The target is a calmodulin-like protein from Mytilus.

Target sequence: MAEQGLSEEQIAAIKHAFAIYDRGGEGVILTREIGTLMKSLGYNVPKDELVDIMNEVDFEGKGTIGIQEFMSVMVNRSKEEAFSKKLIDAFRVFDVRGKGVVDTEVVRHIFSSMEEEMPNEEIEEMLKEAKIDRDGNIKYEDFVRQIVR

Starting binder, a nanobody numbered sequentially along its chain: QVQLVESGGGLVQAGDSLRLSCAASGRTSRIRAMAWFRQAPGKEREFVAAIRMRSGSDYYADSVRGRFTISKDNAKNTVNLRMNSLKSEDTAIYYCAAATRTSTKKLYEEDQYDYWGQGTQVTVSS

Predicted structure:
Amino acid sequence: MAEQGLSEEQIAAIKHAFAIYDRGGEGVILTREIGTLMKSLGYNVPKDELVDIMNEVDFEGKGTIGIQEFMSVMVNRSKEEAFSKKLIDAFRVFDVRGKGVVDTEVVRHIFSSMEEEMPNEEIEEMLKEAKIDRDGNIKYEDFVRQIVR
Amino acid sequence: QVQLVESGGGLVQAGDSLRLSCAASGRTSRIRAMAWFRQAPGKEREFVAAIRMRSGSDYYADSVRGRFTISKDNAKNTVNLRMNSLKSEDTAIYYCAAATRTSTKKLYEEDQYDYWGQGTQVTVSS
């Protein structure tokens, strides 16, 4: 029951794509094929994140994973992308010139305005993780990717 | 400091379900991930499940995948482990753990976790 957060259409597409890579019909694919399979489903994952995904889903190093393991990868990616999109869209409203940056006051504003009200202490901990440039600005897409994990 | 308290352990029969809870207190705003580990008699402690607190991404050992579900309760700084279709092999002391580091990459490794609970016993009889 690892399909929570995906539509039935998405689940069917994932199962269909998995079957293409399941060369022996044994219900498994090679762990190293996860990135290619995710890309075929419209998910472009940076190489460093892909390594982390492979280690987390196949930490025993079997070299293969089944449909349940792959489905859990896709569910987790969907959760991470939903969280990231919400924040990036909010930051983009304040990025009027489209430069990909916002200042730290915008970051504080957005997090304090969320429905799940974030304590100021948590906001400040997240800002400590941020790369702040000479002008007090943060590349918010990179920042969101860092804090999601 | 973070303090973790497990609850919900007990004696059940094979095939039953059980729900463990782990309540975090103290400086919980720094918690990036929480996990369950277990130690059966005569065995090394092993990874069971983990959840990333910001995204909700969850991870499972192969031996429990499909039977156990880790979840978080946003309102209470609590993480739960729902255990279905329990087997005698699931008998163990279950430990809650929390990680506060910004690079929690290998969530299945014990050294990623800074805080640990006292453990709660789960016994599955046949």

All structures and binding outcomes here are computed predictions, and none has been measured experimentally.

## Design 1: Y59L/T102S

Y59L/T102S probably leaves the binder holding the target more tightly. In the binder's CDR2, Tyr59 both packs against and hydrogen-bonds to the target's Glu56, whereas leucine keeps only the packing. In CDR3, Ser102 rests against the target's Glu129, as threonine did. Elsewhere, binder Ser57 settles against target Glu80, and binder Lys105 loses its salt bridge to target Asp52. These contacts do not clearly explain the gain, and neither change can be credited alone. Both are carried forward as the working design.

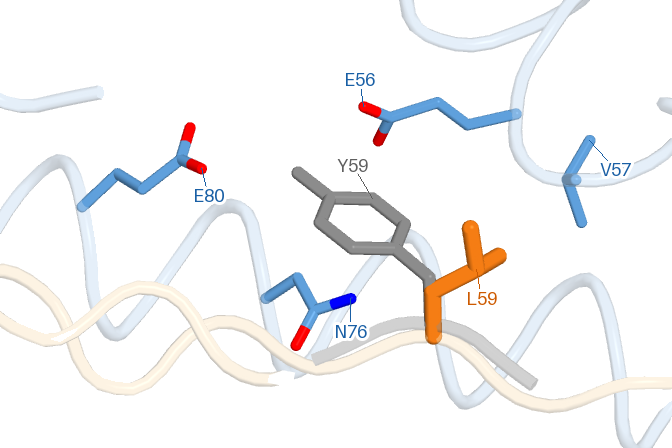
Y59L near target Glu56, Val57, Asn76 and Glu80, with the old side chain in gray, the new one in orange and the target's residues in blue. These views use one predicted model apiece and draw its polar contacts as dashes; the text follows the consensus of the predictions, so the two can differ.

## Design 2: R54L/Y108F

Swap in R54L/Y108F and the model yields a much weaker binder. Arg54, in CDR2, lies against the target's Phe83 and Met126 and hydrogen-bonds to the backbone of Ile147. A leucine side chain cannot make that bond, and in a shifted pose it sits by target Glu56, Val57 and Val73 instead. In CDR3, Tyr108 touches target Glu56 and Phe59, but its replacement finds no lasting partner. Binder Arg52 also stops packing against target Arg149. The pair is discarded.

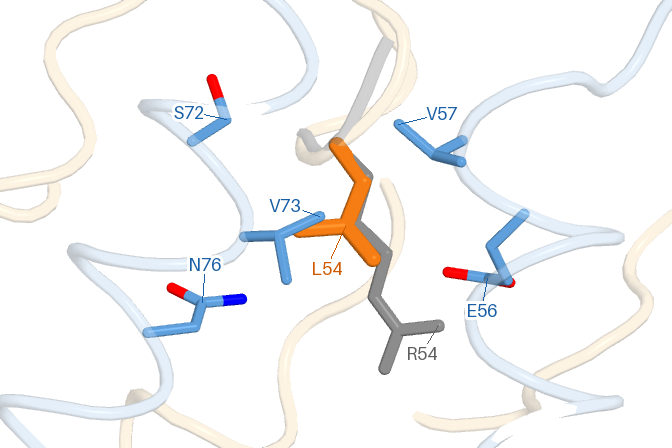
R54L with target Glu56, Val57 and Val73, the old binder laid onto the new pose.

## Design 3: R54L/L59N

For R54L/L59N, the prediction is sharply reduced binding. The changes remove the arginine that reaches the target's Phe83, Met126 and Ile147, along with the leucine lying against its Glu56. The model cannot place this variant reliably, so no new contacts can be described. R54L is common to this design and the last, which makes it suspect, although neither isolates it. The working design stands.

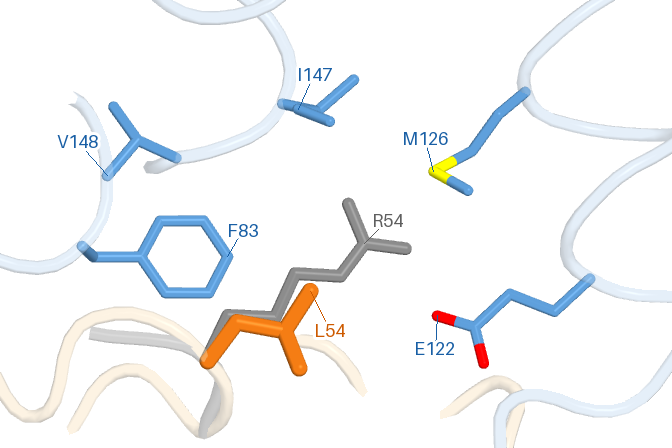
R54L near target Phe83, Met126 and Ile147, the variant laid onto the earlier design's pose.

## Design 4: L59K

On this prediction, L59K would make binding far weaker. Lysine keeps leucine's packing against the target's Glu56 and adds a salt bridge to it, so the contacts alone do not account for the loss. One possibility is that a charged group costs more to strip of water here than the salt bridge repays, a cost that neutral tyrosine and leucine largely avoid. Leu59 is retained.

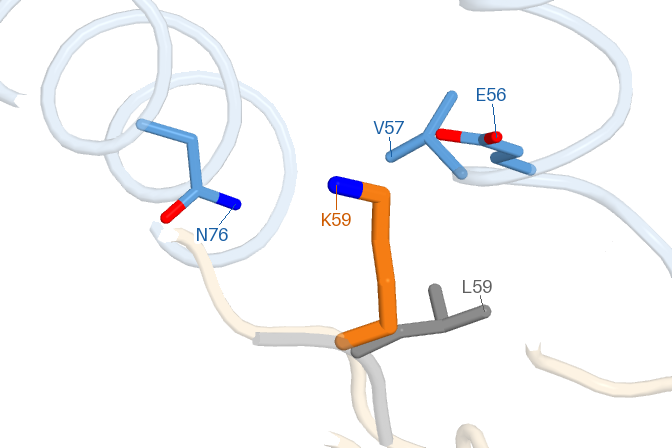
L59K beside target Glu56, Val57 and Asn76.

## Design 5: S29L/K105H

In the S29L/K105H variant, predicted recognition of the target is about equal to that of the working design. Ser29, in CDR1, only grazes the target's Glu122, while the larger leucine reaches Pro119. Lys105, in CDR3, brushes target Asp52 and Glu56, and histidine hydrogen-bonds to Asp52. Both new contacts are chemically reasonable, but together they bring no evident benefit, and neither change is kept.

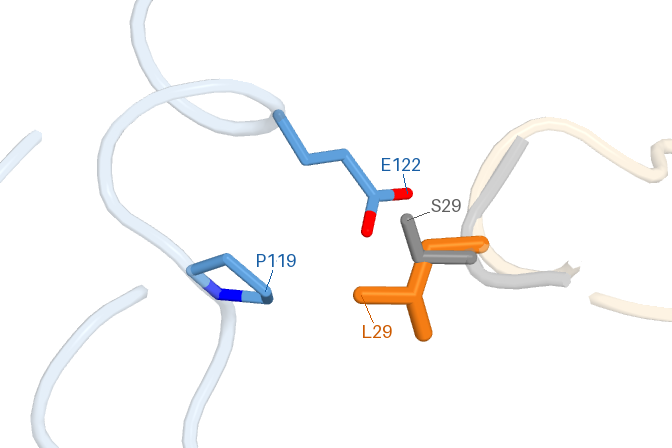
S29L near target Pro119 and Glu122.

## Design 6: R32H

R32H probably leaves the binder holding the target about as tightly as before. Arg32, in CDR1, donates a hydrogen bond to the backbone of Arg149, the last residue of the target chain. The shorter histidine makes no consistent contact. That bond therefore appears to contribute little, perhaps because water readily takes its place. The working design is unchanged.

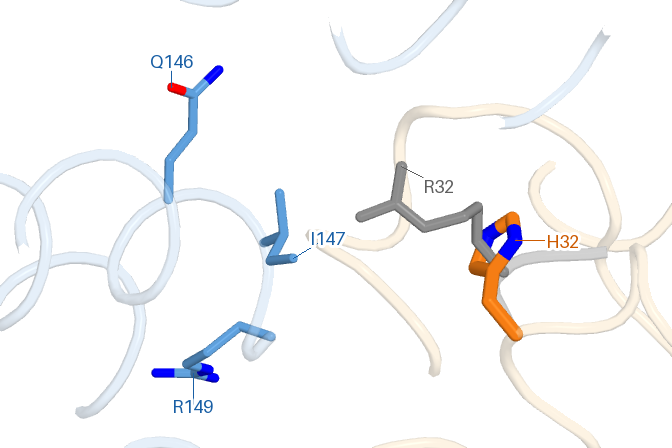
R32H near target Gln146, Ile147 and Arg149.

## Design 7: R52Y/S57D

With R52Y/S57D swapped in, the binder is expected to be much weaker. In CDR2, Arg52 forms a salt bridge with the target's Glu56 and packs against Arg149, while Ser57 lies against target Asn76 and Glu80 and hydrogen-bonds to the latter. The variant docks differently: Tyr52 hydrogen-bonds to target Glu116 and touches Pro119 and Glu122, and Asp57 also meets Pro119. The original pose plausibly suffers both from losing the salt bridge and from having an acid beside Glu80. Neither change is adopted.

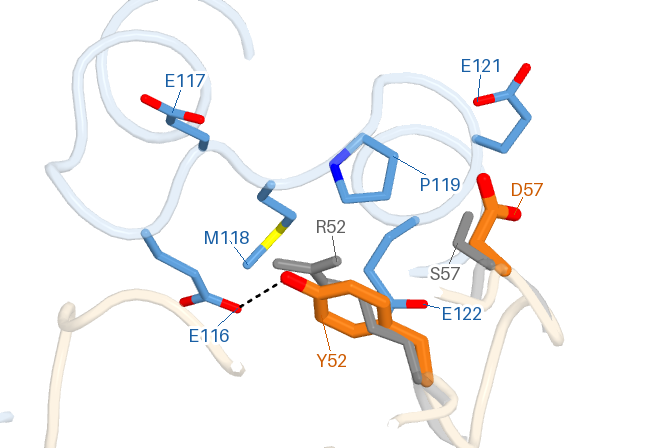
R52Y/S57D with target Glu116, Pro119 and Glu122, the old binder laid onto the new pose.

## Design 8: R27N

The model's verdict on R27N is that it does essentially nothing to binding. Neither arginine nor asparagine at this CDR1 position stays in contact with the target. Although the target is rich in acidic residues, a positive charge this far out seems to matter little. Arg27 remains.

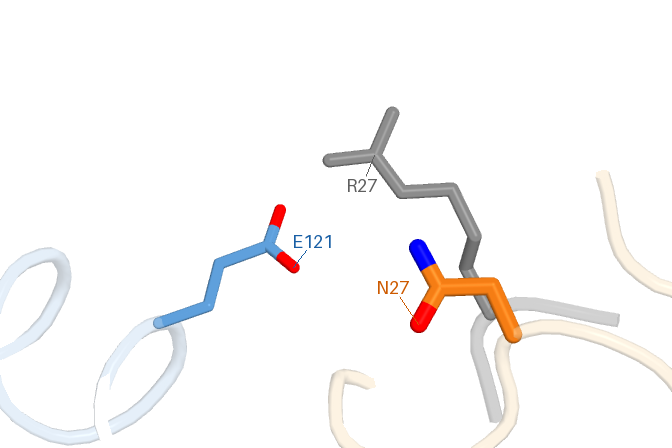
R27N with target Glu121.

## Design 9: K105R/Y108F

By this prediction, K105R/Y108F would make binding little different. Where Lys105 only skims the target, arginine packs against Asp52 and forms a salt bridge with it. Phe108 preserves tyrosine's packing on target Glu56 and Phe59, and binder Leu107 gains a backbone hydrogen bond to Glu56. The hydroxyl of Tyr108 thus looks dispensable, which points further toward R54L as the cause of the loss in design 2. The pair is not carried forward.

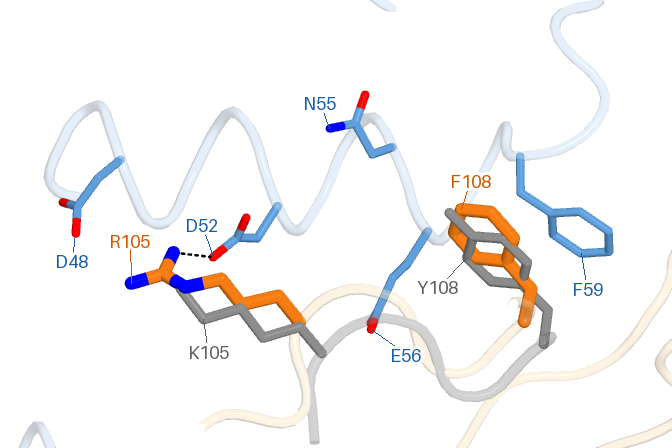
K105R/Y108F near target Asp52, Glu56 and Phe59.

## Design 10: R52E

In the R52E variant, modelled recognition of the target is poorer than in the working design. Arg52 pairs with the target's Glu56 and packs against Arg149, despite sharing that residue's charge. Glutamate loses both contacts and sits near the like charge of target Glu80, while binder Ser57 gains a hydrogen bond to the backbone of target Asn76. Together with design 7, this suggests that the acidic neighbors matter more than Arg149 does. Arg52 is kept.

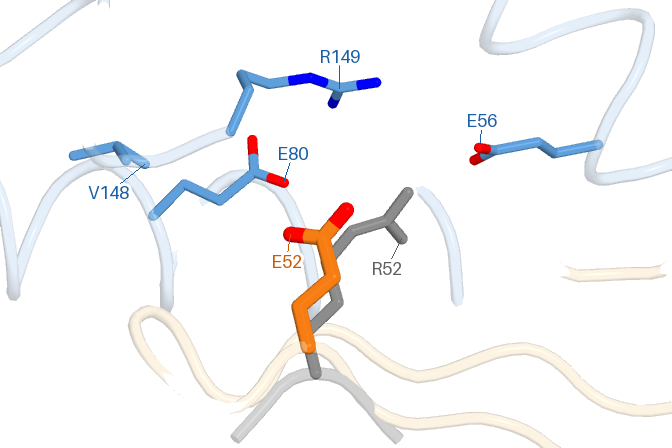
R52E among target Glu56, Glu80 and Arg149.

## Design 11: R54N

R54N probably leaves the binder's grip on the target much as it was. Asparagine gives up arginine's packing on the target's Met126, but still touches Phe83 and hydrogen-bonds to the backbone of both Ile147 and Val148. Elsewhere, binder Arg30 moves from target Glu125 to Glu122, binder Lys105 regains its salt bridge to Asp52, and binder Tyr108 leaves Glu56. A neutral donor can apparently stand in for arginine, so hydrogen bonding may count for more here than charge. The working design keeps Arg54.

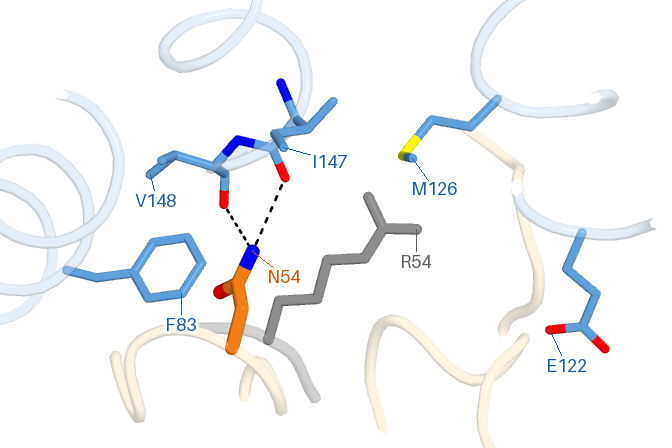
R54N near target Phe83, Met126, Ile147 and Val148.

## Design 12: R32W

Swap in R32W and the binder is predicted to behave much like the working design. Arginine's hydrogen bond to the backbone of the target's Arg149 disappears, and the bulky indole makes only glancing contact with that residue. As with histidine, the loss has no evident cost, suggesting a permissive position. The change is not taken up.

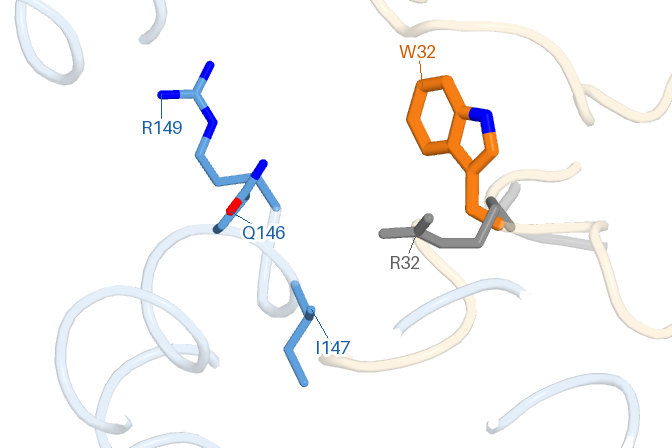
R32W near target Gln146, Ile147 and Arg149.

## Design 13: R54E

For R54E, the predicted effect is reduced binding. Glutamate still touches the target's Phe83, but loses arginine's contact with Met126 and its hydrogen bond to the Ile147 backbone. It also brings a negative charge close to target Glu122, and binder Arg52 no longer packs against Arg149. Unlike asparagine, a carboxylate has no hydrogen to offer a backbone carbonyl, which, along with the repulsion, may explain the decline. The change is dropped.

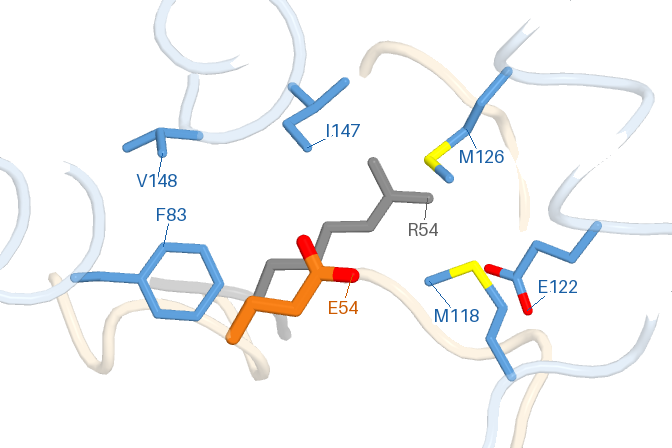
R54E near target Phe83, Glu122, Met126 and Ile147.

## Design 14: D58E

On this prediction, D58E would make binding no appreciably different a prospect. In CDR2, Asp58 forms a salt bridge with the target's Lys79 and hydrogen-bonds through its own backbone to Asn76. Glutamate preserves both, although neighboring Ser57 stops packing against target Glu80. The flexible lysine can presumably meet an acid of either length. Asp58 stays.

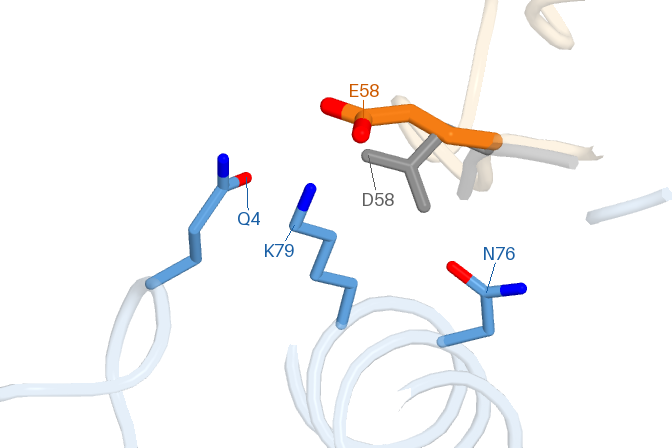
D58E beside target Asn76 and Lys79.

## Design 15: S29D/R32Y

In the S29D/R32Y variant, computed recognition of the target falls below that of the working design. Asp29 exchanges serine's faint contact with the target's Glu122 for packing on Pro119, and Tyr32 loses the hydrogen bond to the Arg149 backbone without finding another partner. Since histidine and tryptophan are tolerated at position 32, the likelier cause is the new acid near target Glu121 and Glu122, though the pairing leaves this uncertain. Both changes are set aside.

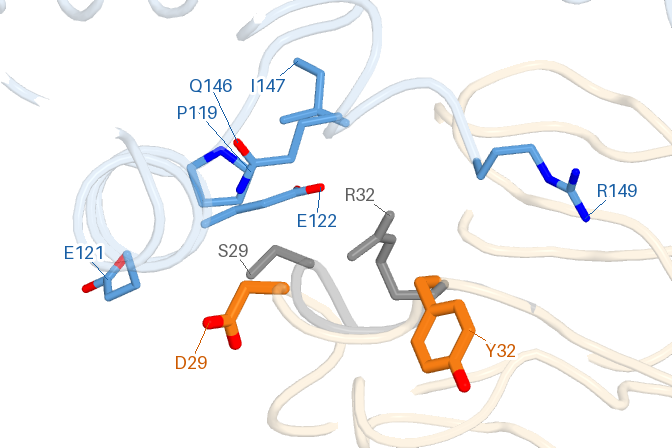
S29D/R32Y near target Pro119, Glu121, Glu122 and Arg149.

## Design 16: S55A

S55A probably leaves the binder more tightly bound to the target. Ser55, in CDR2, packs against the target's Glu80 without hydrogen-bonding to it. Alanine keeps that contact and adds one with Phe83. The likely reason for the gain is that a methyl group suits the aromatic ring better than a hydroxyl with no partner on the target. S55A joins Y59L/T102S in the working design.

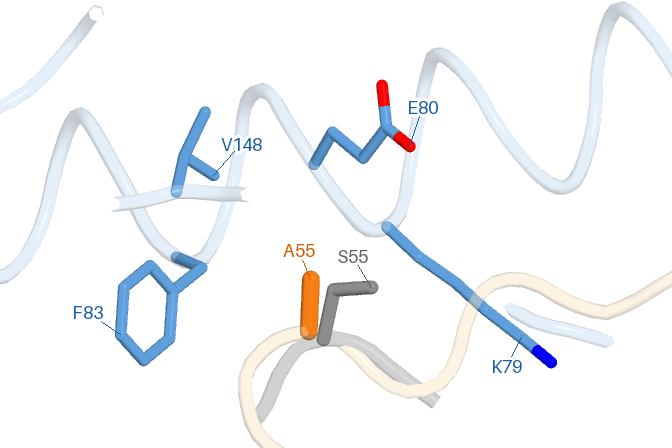
S55A beside target Lys79, Glu80, Phe83 and Val148.

## Design 17: R54I

With R54I swapped in, the model gives a weaker binder. In the current working design, Arg54 packs against the target's Phe83 and Met126, hydrogen-bonds to the Ile147 backbone and also forms a salt bridge with Glu122. Isoleucine retains only the Phe83 contact. Binder Ser29 gains a contact with target Glu121, but Ala55 leaves Phe83, Arg32 loses its bond to Arg149, and framework Arg65 loses its salt bridge to Glu69. Nonpolar packing alone seems insufficient at position 54, and the change is not kept.

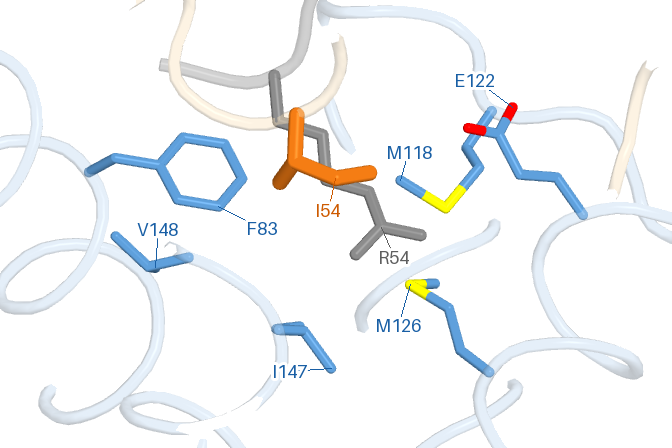
R54I near target Phe83, Glu122, Met126 and Ile147.

## The final design

The best design overall is design 16, which carries S55A/Y59L/T102S. It is predicted to bind far better than the starting nanobody, and its interface is modelled with confidence.

Final sequence: QVQLVESGGGLVQAGDSLRLSCAASGRTSRIRAMAWFRQAPGKEREFVAAIRMRAGSDLYADSVRGRFTISKDNAKNTVNLRMNSLKSEDTAIYYCAAATRSSTKKLYEEDQYDYWGQGTQVTVSS

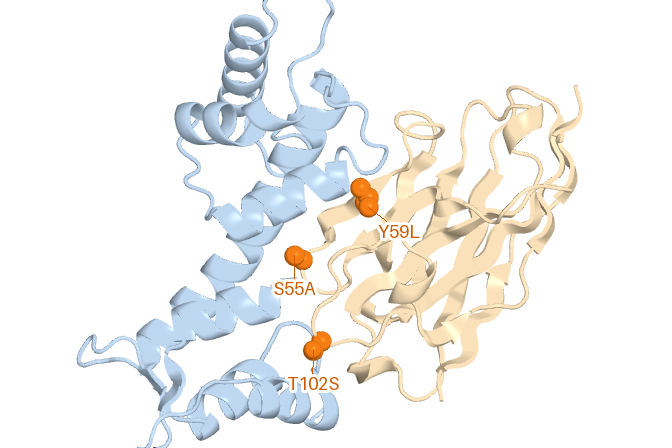
The whole final complex, with the target in pale blue, the binder in pale orange and the side chains that differ from the start as orange spheres.

## What the target wants from a binder

The predictions favor an interface centered on the binder's CDR2. Position 52 does best as arginine, paired with the target's Glu56. Position 54 favors a side chain that can both touch target Phe83 and donate a hydrogen bond to the Ile147 backbone, as arginine and asparagine do. Position 55 prefers a small nonpolar alanine against Glu80 and Phe83. Ser57 supplies a hydrogen bond to Glu80, and either acid at position 58 pairs with Lys79. Position 59 is well served by neutral leucine against Glu56, although its benefit is seen only together with Ser102, which hydrogen-bonds to target Glu129 in the final model.

Around this core, an aromatic ring at binder position 108 packs against target Glu56 and Phe59. Framework Phe47, Asp62 and Arg65 meet target Phe59, Lys62 and Glu69 respectively, but their importance is untested. Binder positions 27, 32 and 105 appear tolerant, and added contacts at 105 bring no predicted gain.

The predictions disfavor acids at binder positions 52 and 54 and, on the less certain evidence of paired changes, at 29 and 57, all of which lie near target glutamates. They also disfavor aliphatic side chains at 54 and lysine at 59, where even a new salt bridge accompanies a large predicted loss of binding.